# Designing a minibinder against a Single Cache domain-containing protein

The target was a Single Cache domain-containing protein from Pseudomonadota.

Target sequence: MKLRLNLSIFMFFLLPLQICFAHDHSTKGTEEEAKILLERAINILKVNEVVGLTMITIPSGGFHTKDLYPFCFNLDGVLMAHPYNLGASIKNFTSEDGKKLGEEMLTKAEEGKLSKISYVLPIYENGKLTEKKAEKTTLYTKVGGFVCASGFYK

Starting minibinder sequence: MEEVIKEAEKLFEEWIEKRKKDPKNFKRRVFLELMYERFSDVDPEIVFEIILELLKKDDEVDPEI

The predicted pose of the binder on its target:
């Protein structure tokens, strides 16, 4: 009787491997590694958009390693792939140092060109905002109906 | 389609209540996984659109960009 067992829900509680991927983001990644991740994301999106957006978001296929991950938003600024903020809008996001990241990336992104933006984010520890701040640099480009990006901390 | 949306709304309400109590273990990616598991017989592009529409109701935002 399939309703009594509901094996699919039971399997979710027995698969802790997805928790293991969260451990890698504590190590700082490099600009070259961020660029490679962005290029891999673009290549998968060109093959199948839904698969690519899903792999980035879960994440799977090594799309979140160390503190690196790619993300994508549509031309209205909705995050179509993001391991933390899927479905949120980047359009009105203003960094700690006053940069309007979504507006700039939407305005300047070009297909076939790798662009950069640097900005300041607050640091959270144990879910709580600290006085610490970090500079992040994000590489970005346009692919199809998306802007895709990957950031790294200096 | 109305039946899919009604079931999706129910799944979202169950997930969002757990997320309020335990945001570390009930991230948005968990909702995405639950939706694809529940609606494996539905066009995945349609399921993805429903996921995005429902997530507009989640006010919890992670500071990572």
């Amino acid at each position: 009787m399939k309703l009594r067992l509901n094996l699919s829900i039971f399997m979710f509680f027995l698969l802790p491997l997805q928790i293991c991927f969260a451990h890698d983001h504590s190590t700082k990644g490099t600009e070259e590694e961020a660029k490679i991740l962005l290029e891999r994301a673009i290549n998968i999106l060109k093959v199948n958009e839904v698969v690519g957006l899903t792999m980035i978001t879960i994440p799977s296929g090594g799309f979140h390693t160390k503190d690196l991950y790619p993300f994508c938003f549509n031309l209205d600024g909705v995050l179509m792939a993001h391991p933390y903020n899927l479905g949120a809008s980047i359009k009105n996001f203003t960094s700690e140092d006053g940069k309007k990241l979504g507006e700039e990336m939407l305005t300047k992104a070009e297909e076939g060109k790798l662009s950069k933006i640097s900005y300041v984010l607050p640091i959270y520890e144990n879910g709580k905002l600290t006085e610490k701040k970090a500079e992040k640099t994000t590489l970005y480009t346009k692919v199809g109906g998306f802007v895709c990006a990957s950031g790294f901390y200096k | 389609m109305e039946e899919v949306i009604k079931e999706a709304e129910k799944l979202f309400e169950e997930w969002i209540e757990k997320r309020k109590k335990d945001p570390k273990n009930f991230k948005r990616r968990v909702f995405l996984e639950l939706m694809y598991e529940r609606f494996s017989d539905v066009d995945p592009e349609i399921v993805f659109e429903i996921i995005l529409e429902l997530l507009k109701k989640d006010d919890e935002v992670d500071p990572e960009i």

All structures and outcomes here were predicted by computer, not measured.

## Round 1

Together, p.Glu60Thr, p.Pro63Lys and p.Glu64Arg were predicted to strengthen binding greatly over the starting design. All lay in the binder's C-terminal loop. Where Pro63 had touched only target Tyr124, Lys63 also reached Pro122 and Leu129, made a backbone hydrogen bond to Tyr124 and formed a salt bridge with Glu96. Arg64 gave up the glutamate's hydrogen bonds to target Tyr69 and Tyr153, but added a backbone bond to His82 and contact with Tyr124. Position 60 had no consistent partner before or after. No single mutation could be credited, and the trio became the working design.

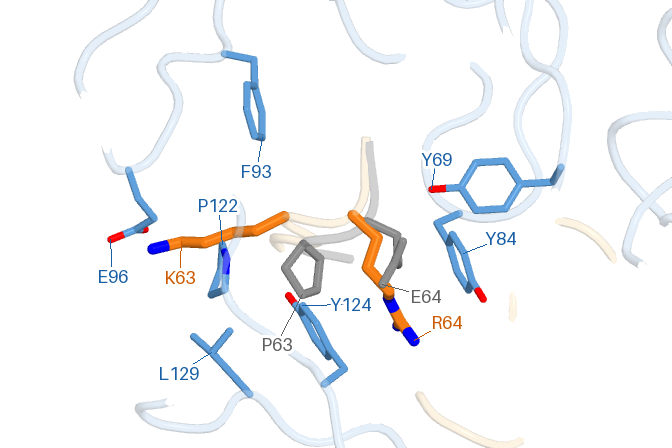
The p.Glu64Arg and p.Pro63Lys sites, with old side chains gray, new ones orange and target residues, including Tyr84, Glu96 and Tyr124, blue. Throughout, dashed lines are the polar contacts of just the one model drawn; the text follows the consensus of the predictions, so the two can differ.

## Round 2

With p.Leu55Lys, in the binder's third helix, predicted affinity was far lower. Both side chains lay against target Leu86, but lysine probably brought a charge to a spot better suited to hydrocarbon. Binder Arg28 also lost its hydrogen bond to the Leu86 backbone, gaining one to that of target Pro83, and binder Lys63 lost its salt bridge. Leu55 stayed.

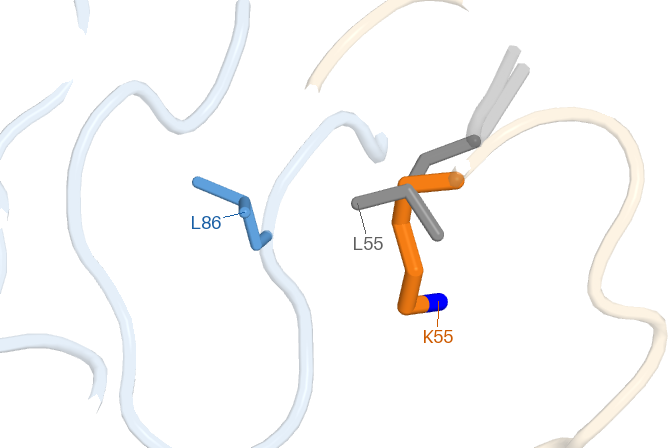
The p.Leu55Lys site beside target Leu86.

## Round 3

The loop mutation p.Asp62Leu underperformed badly in silico and was dropped. Asp62 had rested against target Tyr84, its backbone hydrogen-bonded to Asn85. The variant could not be placed reliably on the target, so its contacts offered no explanation.

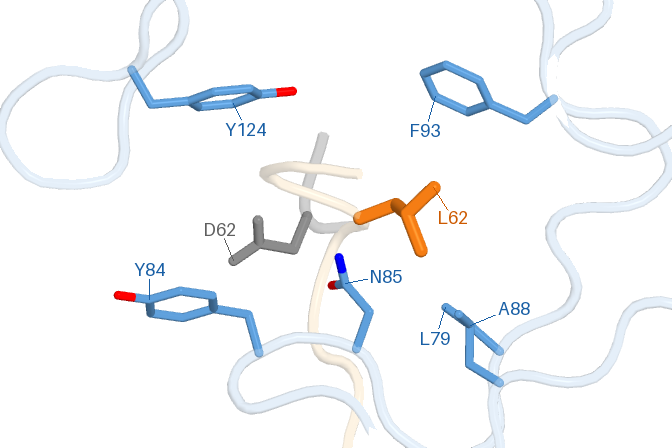
Close-up of p.Asp62Leu with target Tyr84, Asn85 and Tyr124.

## Round 4

Combining p.Arg28Leu, p.Arg29Met and p.Arg64Phe was predicted to diminish binding sharply. In the binder's second helix, Arg28 and Arg29 had hydrogen-bonded to the target backbone at Leu86 and Ile58 respectively, while loop residue Arg64 lay against target Tyr84 and Tyr124. No dependable binding mode emerged. Removing three charged hydrogen-bond donors may have been costly, but their effects could not be separated. All three arginines remained.

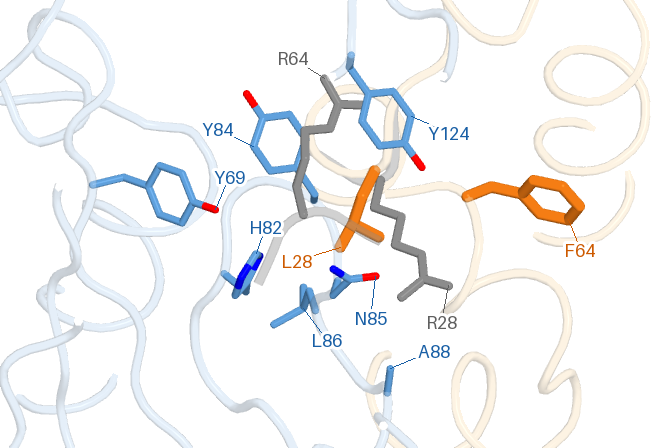
The p.Arg64Phe and p.Arg28Leu sites, overlaid on the earlier pose, with target Tyr84, Leu86 and Tyr124.

## Round 5

Predicted affinity was much lower with p.Arg28Met, p.Asp62Trp and p.Ile65Tyr, and none was kept. The binder's terminal Ile65 had nestled among target residues including Ile90, Phe93, Leu101 and Tyr119. Tyrosine might have been too bulky for this largely hydrophobic pocket, but the variant's placement was uncertain, and the other two mutations also replaced interface residues.

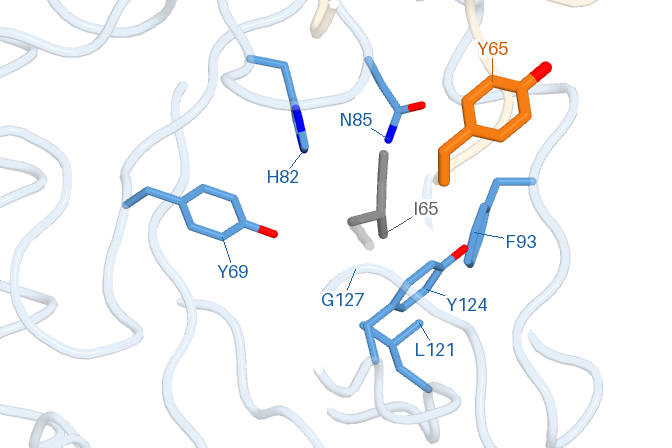
The p.Ile65Tyr site, superimposed on the earlier pose, with target His82, Phe93 and Leu121.

## Round 6

In the third helix, p.Phe48Tyr was predicted to boost binding. Phe48 had contacted target Leu53, Met80 and Leu86. Tyr48 lay against target Val50 and Leu53 and hydrogen-bonded to the Met80 backbone. The likely advantage was a ring that still covered hydrophobic surface while its hydroxyl satisfied a polar backbone group. Binder Ile65 also gained a backbone bond to target Tyr119 and contact with Leu121. Tyr48 joined the working design.

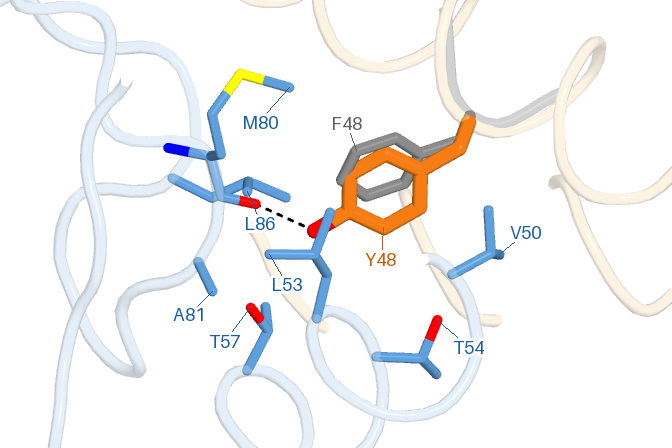
The p.Phe48Tyr site among target Val50, Leu53, Met80 and Leu86.

## Round 7

The reversion p.Lys63Pro underperformed the working design in silico. Proline kept contact with target Pro122 and Tyr124 and added Leu129, but the backbone hydrogen bond to Tyr124 disappeared. Proline has no backbone NH and restricts a loop's shape, either of which could explain that loss. Lys63 was retained.

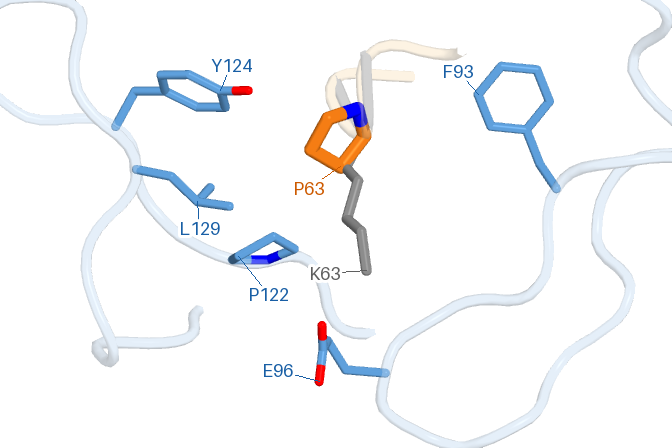
Close-up of p.Lys63Pro with target Pro122, Tyr124 and Leu129.

## Round 8

With p.Lys63Asn, predicted affinity was lower, so lysine stayed. Asparagine preserved the backbone bond to target Tyr124 and contact with Pro122, but no longer lay against the tyrosine. Binder Ile65 also lost contact with target Leu79, Ile90 and Leu101. The backbone bond alone seemed insufficient, and lysine's longer, charged side chain may have helped seat the loop.

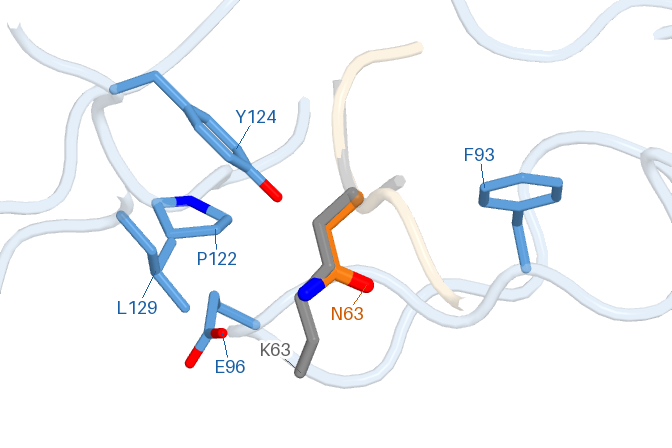
The p.Lys63Asn site near target Glu96, Pro122 and Tyr124.

## Round 9

The set p.Tyr48Gln, p.Leu52Val and p.Ile65Gly was predicted to weaken binding severely and was discarded. It removed the ring beside target Val50 and Leu53, shortened the side chain facing Met80 and Leu86, and left nothing to fill the pocket around Phe93. No reliable complex was modelled. Lost hydrophobic burial was a plausible cause, though no one mutation could be blamed.

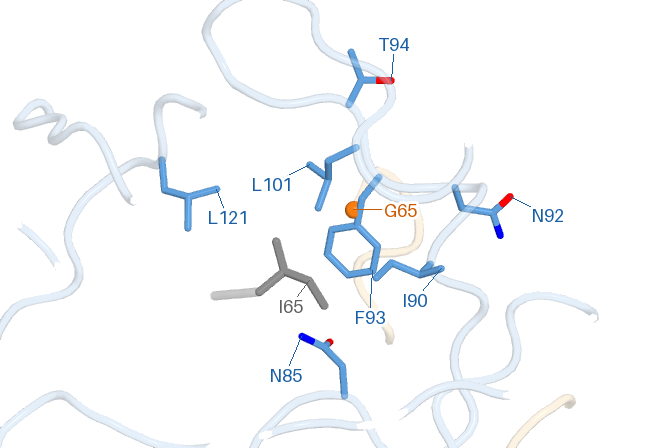
The p.Ile65Gly site, overlaid on the earlier pose, with target Ile90, Phe93 and Leu101.

## Round 10

On its own, p.Arg64Tyr gave far lower predicted affinity. Arg64 had lain against target Tyr84 and Tyr124 with a backbone bond to Asn85, whereas the new tyrosine only grazed target Tyr69 and Asn85. Binder Ile65 also lost contact with target Leu79 and His82. A flexible, cationic side chain probably suited the target's two aromatic rings better than another ring did. Arg64 remained.

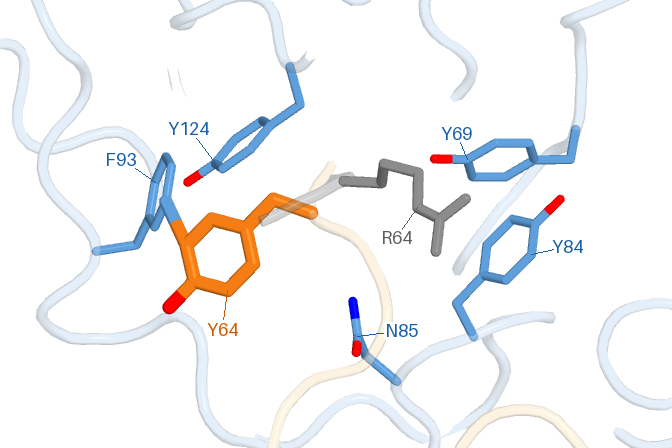
Close-up of p.Arg64Tyr with target Tyr69, Tyr84, Asn85 and Tyr124.

## Round 11

The p.Tyr48His variant underperformed by a wide margin in silico. Histidine merely brushed target Thr54, losing tyrosine's contacts with Val50 and Leu53 and its bond to the Met80 backbone. Since phenylalanine had also engaged this patch, histidine was probably too small and polar for it. Tyr48 was kept.

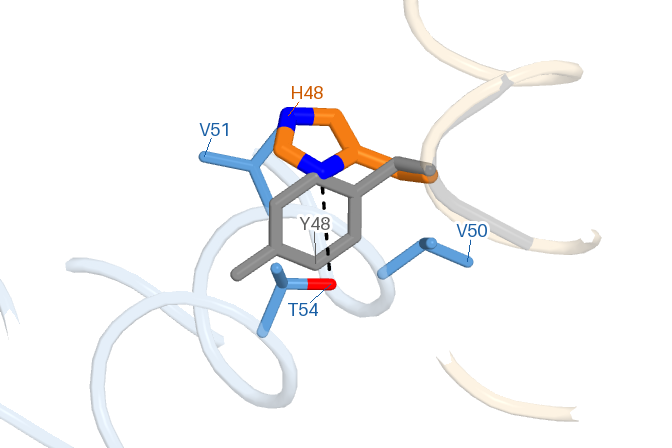
The p.Tyr48His site, with the old binder overlaid on the new pose, beside target Val50, Val51 and Thr54.

## Round 12

The charge reversal p.Lys63Asp was predicted to diminish binding greatly and was not adopted. Aspartate hydrogen-bonded to target Tyr124 but lost lysine's backbone bond and its close fit against Pro122 and Tyr124. Repulsion from target Glu96 may have added to the cost of a short side chain, although the Lys63 salt bridge was not present in every model.

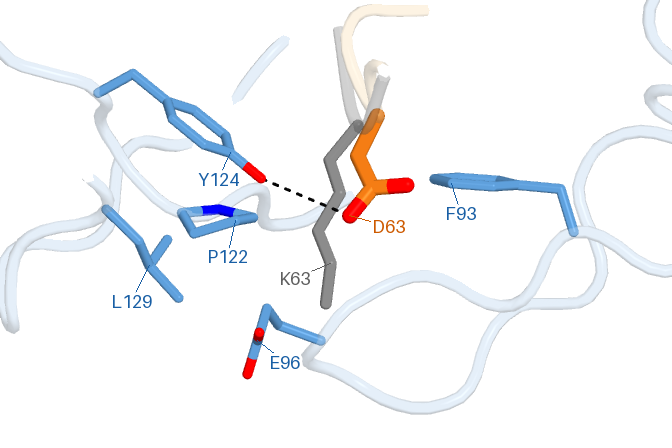
The p.Lys63Asp site with target Glu96, Pro122 and Tyr124.

## Round 13

Introducing p.Arg28Leu, p.Glu33Asp and p.Glu45Lys left predicted affinity much lower. In the third helix, Lys45 kept contact with target Val50 and gained a salt bridge to Glu49. In the second, position 33 still only skimmed target Ile58, and Leu28 touched target Leu86 without arginine's hydrogen bond. Binder Arg29 and Arg64 lost hydrogen bonds too. The new salt bridge apparently could not offset these losses, and all three mutations were dropped.

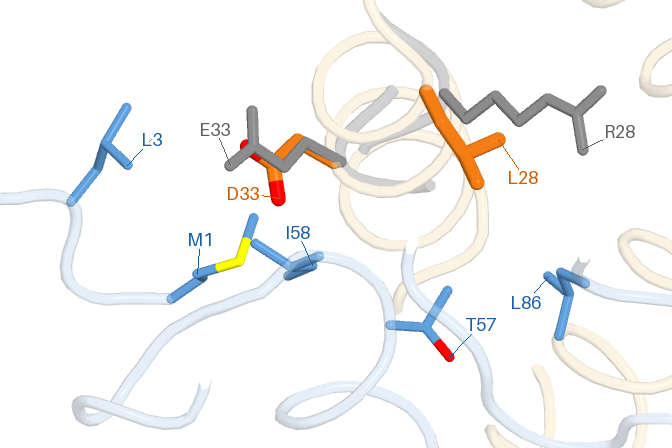
The p.Arg28Leu and p.Glu33Asp sites, with the old binder overlaid on the new pose, near target Thr57, Ile58 and Leu86.

## Round 14

Tested alone, p.Asp62Trp was predicted to weaken binding markedly. Tryptophan made only glancing contact with target Asn85 and Gly127, losing aspartate's hold on Tyr84 and Asn85. Next door, binder Lys63 came away from target Pro122 and Tyr124. Taken with the leucine result, this suggested that the loop needed a small polar residue here. Asp62 stayed.

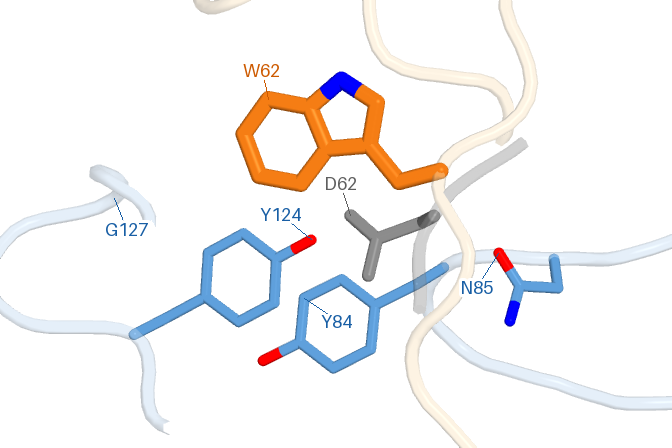
Close-up of p.Asp62Trp with target Tyr84, Asn85, Tyr124 and Gly127.

## Round 15

The loop mutation p.Val61Phe outperformed the working design in silico and was carried forward. Val61 had no consistent target partner, but phenylalanine reached Leu79, Asn85, Ala88, Ile90 and Phe93 on the target. Covering this mostly hydrophobic surface probably outweighed the loss of binder Ile65's backbone bond to target Tyr119.

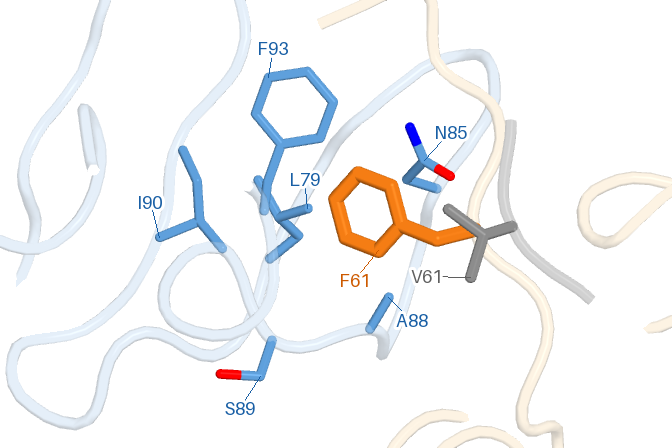
The p.Val61Phe site among target Leu79, Ala88, Ile90 and Phe93.

## Round 16

Predicted affinity was far lower with p.Arg28Ile. Isoleucine touched target Tyr84, Asn85 and Leu86, but its side chain could not replace arginine's hydrogen bond to the Leu86 backbone. Binder Arg29 also lost its bond to target Ile58, and binder Phe61 its contact with target Leu79. This isolated change suggested that Arg28 anchored the second helix, consistent with the combinations containing leucine or methionine here. Arg28 was retained.

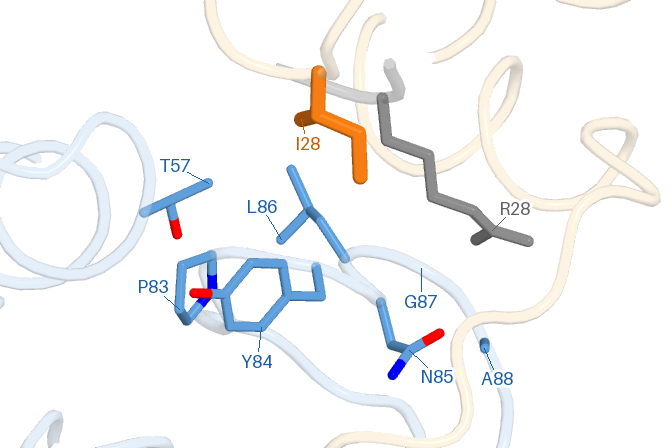
Close-up of p.Arg28Ile with target Tyr84, Asn85 and Leu86.

## Round 17

In the third helix, p.Leu52Ile was predicted to strengthen binding and entered the working design. Both isomers contacted target Met80 and Leu86, so the contacts did not explain the gain. Isoleucine's different branching may simply have fitted better.

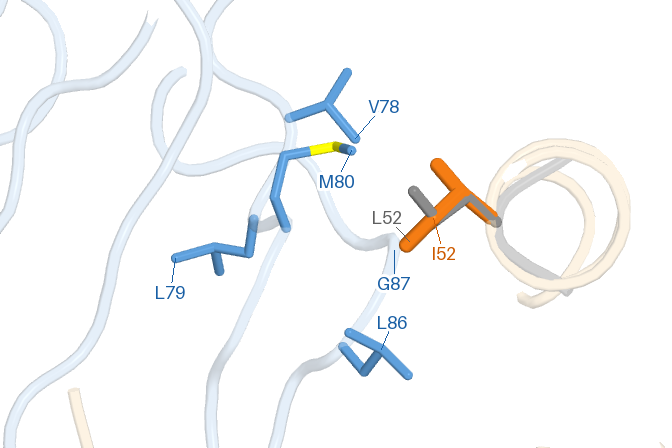
The p.Leu52Ile site beside target Val78, Met80 and Leu86.

## The resulting design

The best design overall carried p.Phe48Tyr, p.Leu52Ile, p.Glu60Thr, p.Val61Phe, p.Pro63Lys and p.Glu64Arg. Its predicted affinity was far higher than the starting design's, and its interface was modelled with confidence.

Final sequence: MEEVIKEAEKLFEEWIEKRKKDPKNFKRRVFLELMYERFSDVDPEIVYEIIIELLKKDDTFDKRI

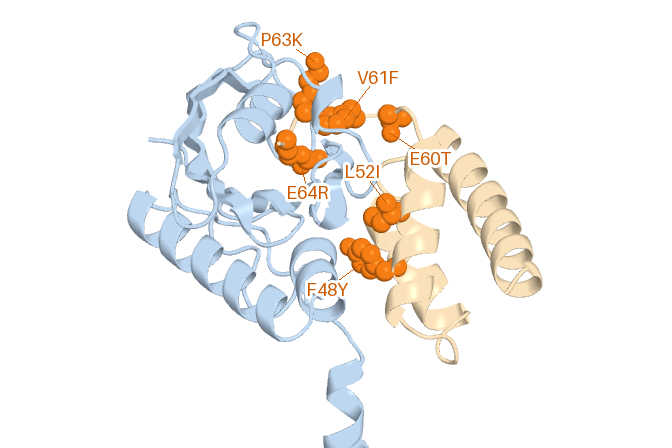
The whole final complex, with the target pale blue, the binder pale orange and side chains that differ from the start as orange spheres.

## What this target wants from a binder

On the binder's third helix, the predictions favored hydrophobic side chains facing target Met80 and Leu86: isoleucine at 52 and leucine at 55. Tyrosine was preferred at 48, where it combined a large ring with a hydrogen bond to the target backbone. On the second helix, they favored arginine at 28, bonded to the backbone of target Leu86. Binder Arg29 made a similar bond to target Ile58 but was never changed alone.

In the binder's C-terminal loop, the predictions favored an aromatic ring at 61, a small polar aspartate at 62, and long, positively charged residues at 63 and 64 around target Tyr124. Binder Ile65 filled the pocket lined by target Ile90, Phe93 and Leu101, though it was replaced only in combinations.

The predictions argued against hydrophobic replacements at binder positions 28 and 62, histidine at 48, lysine at 55, short or acidic residues at 63, and tyrosine at 64. Added hydrophobic bulk was favored where it reached unused nonpolar surface, and disfavored where it replaced a polar residue already holding the interface together.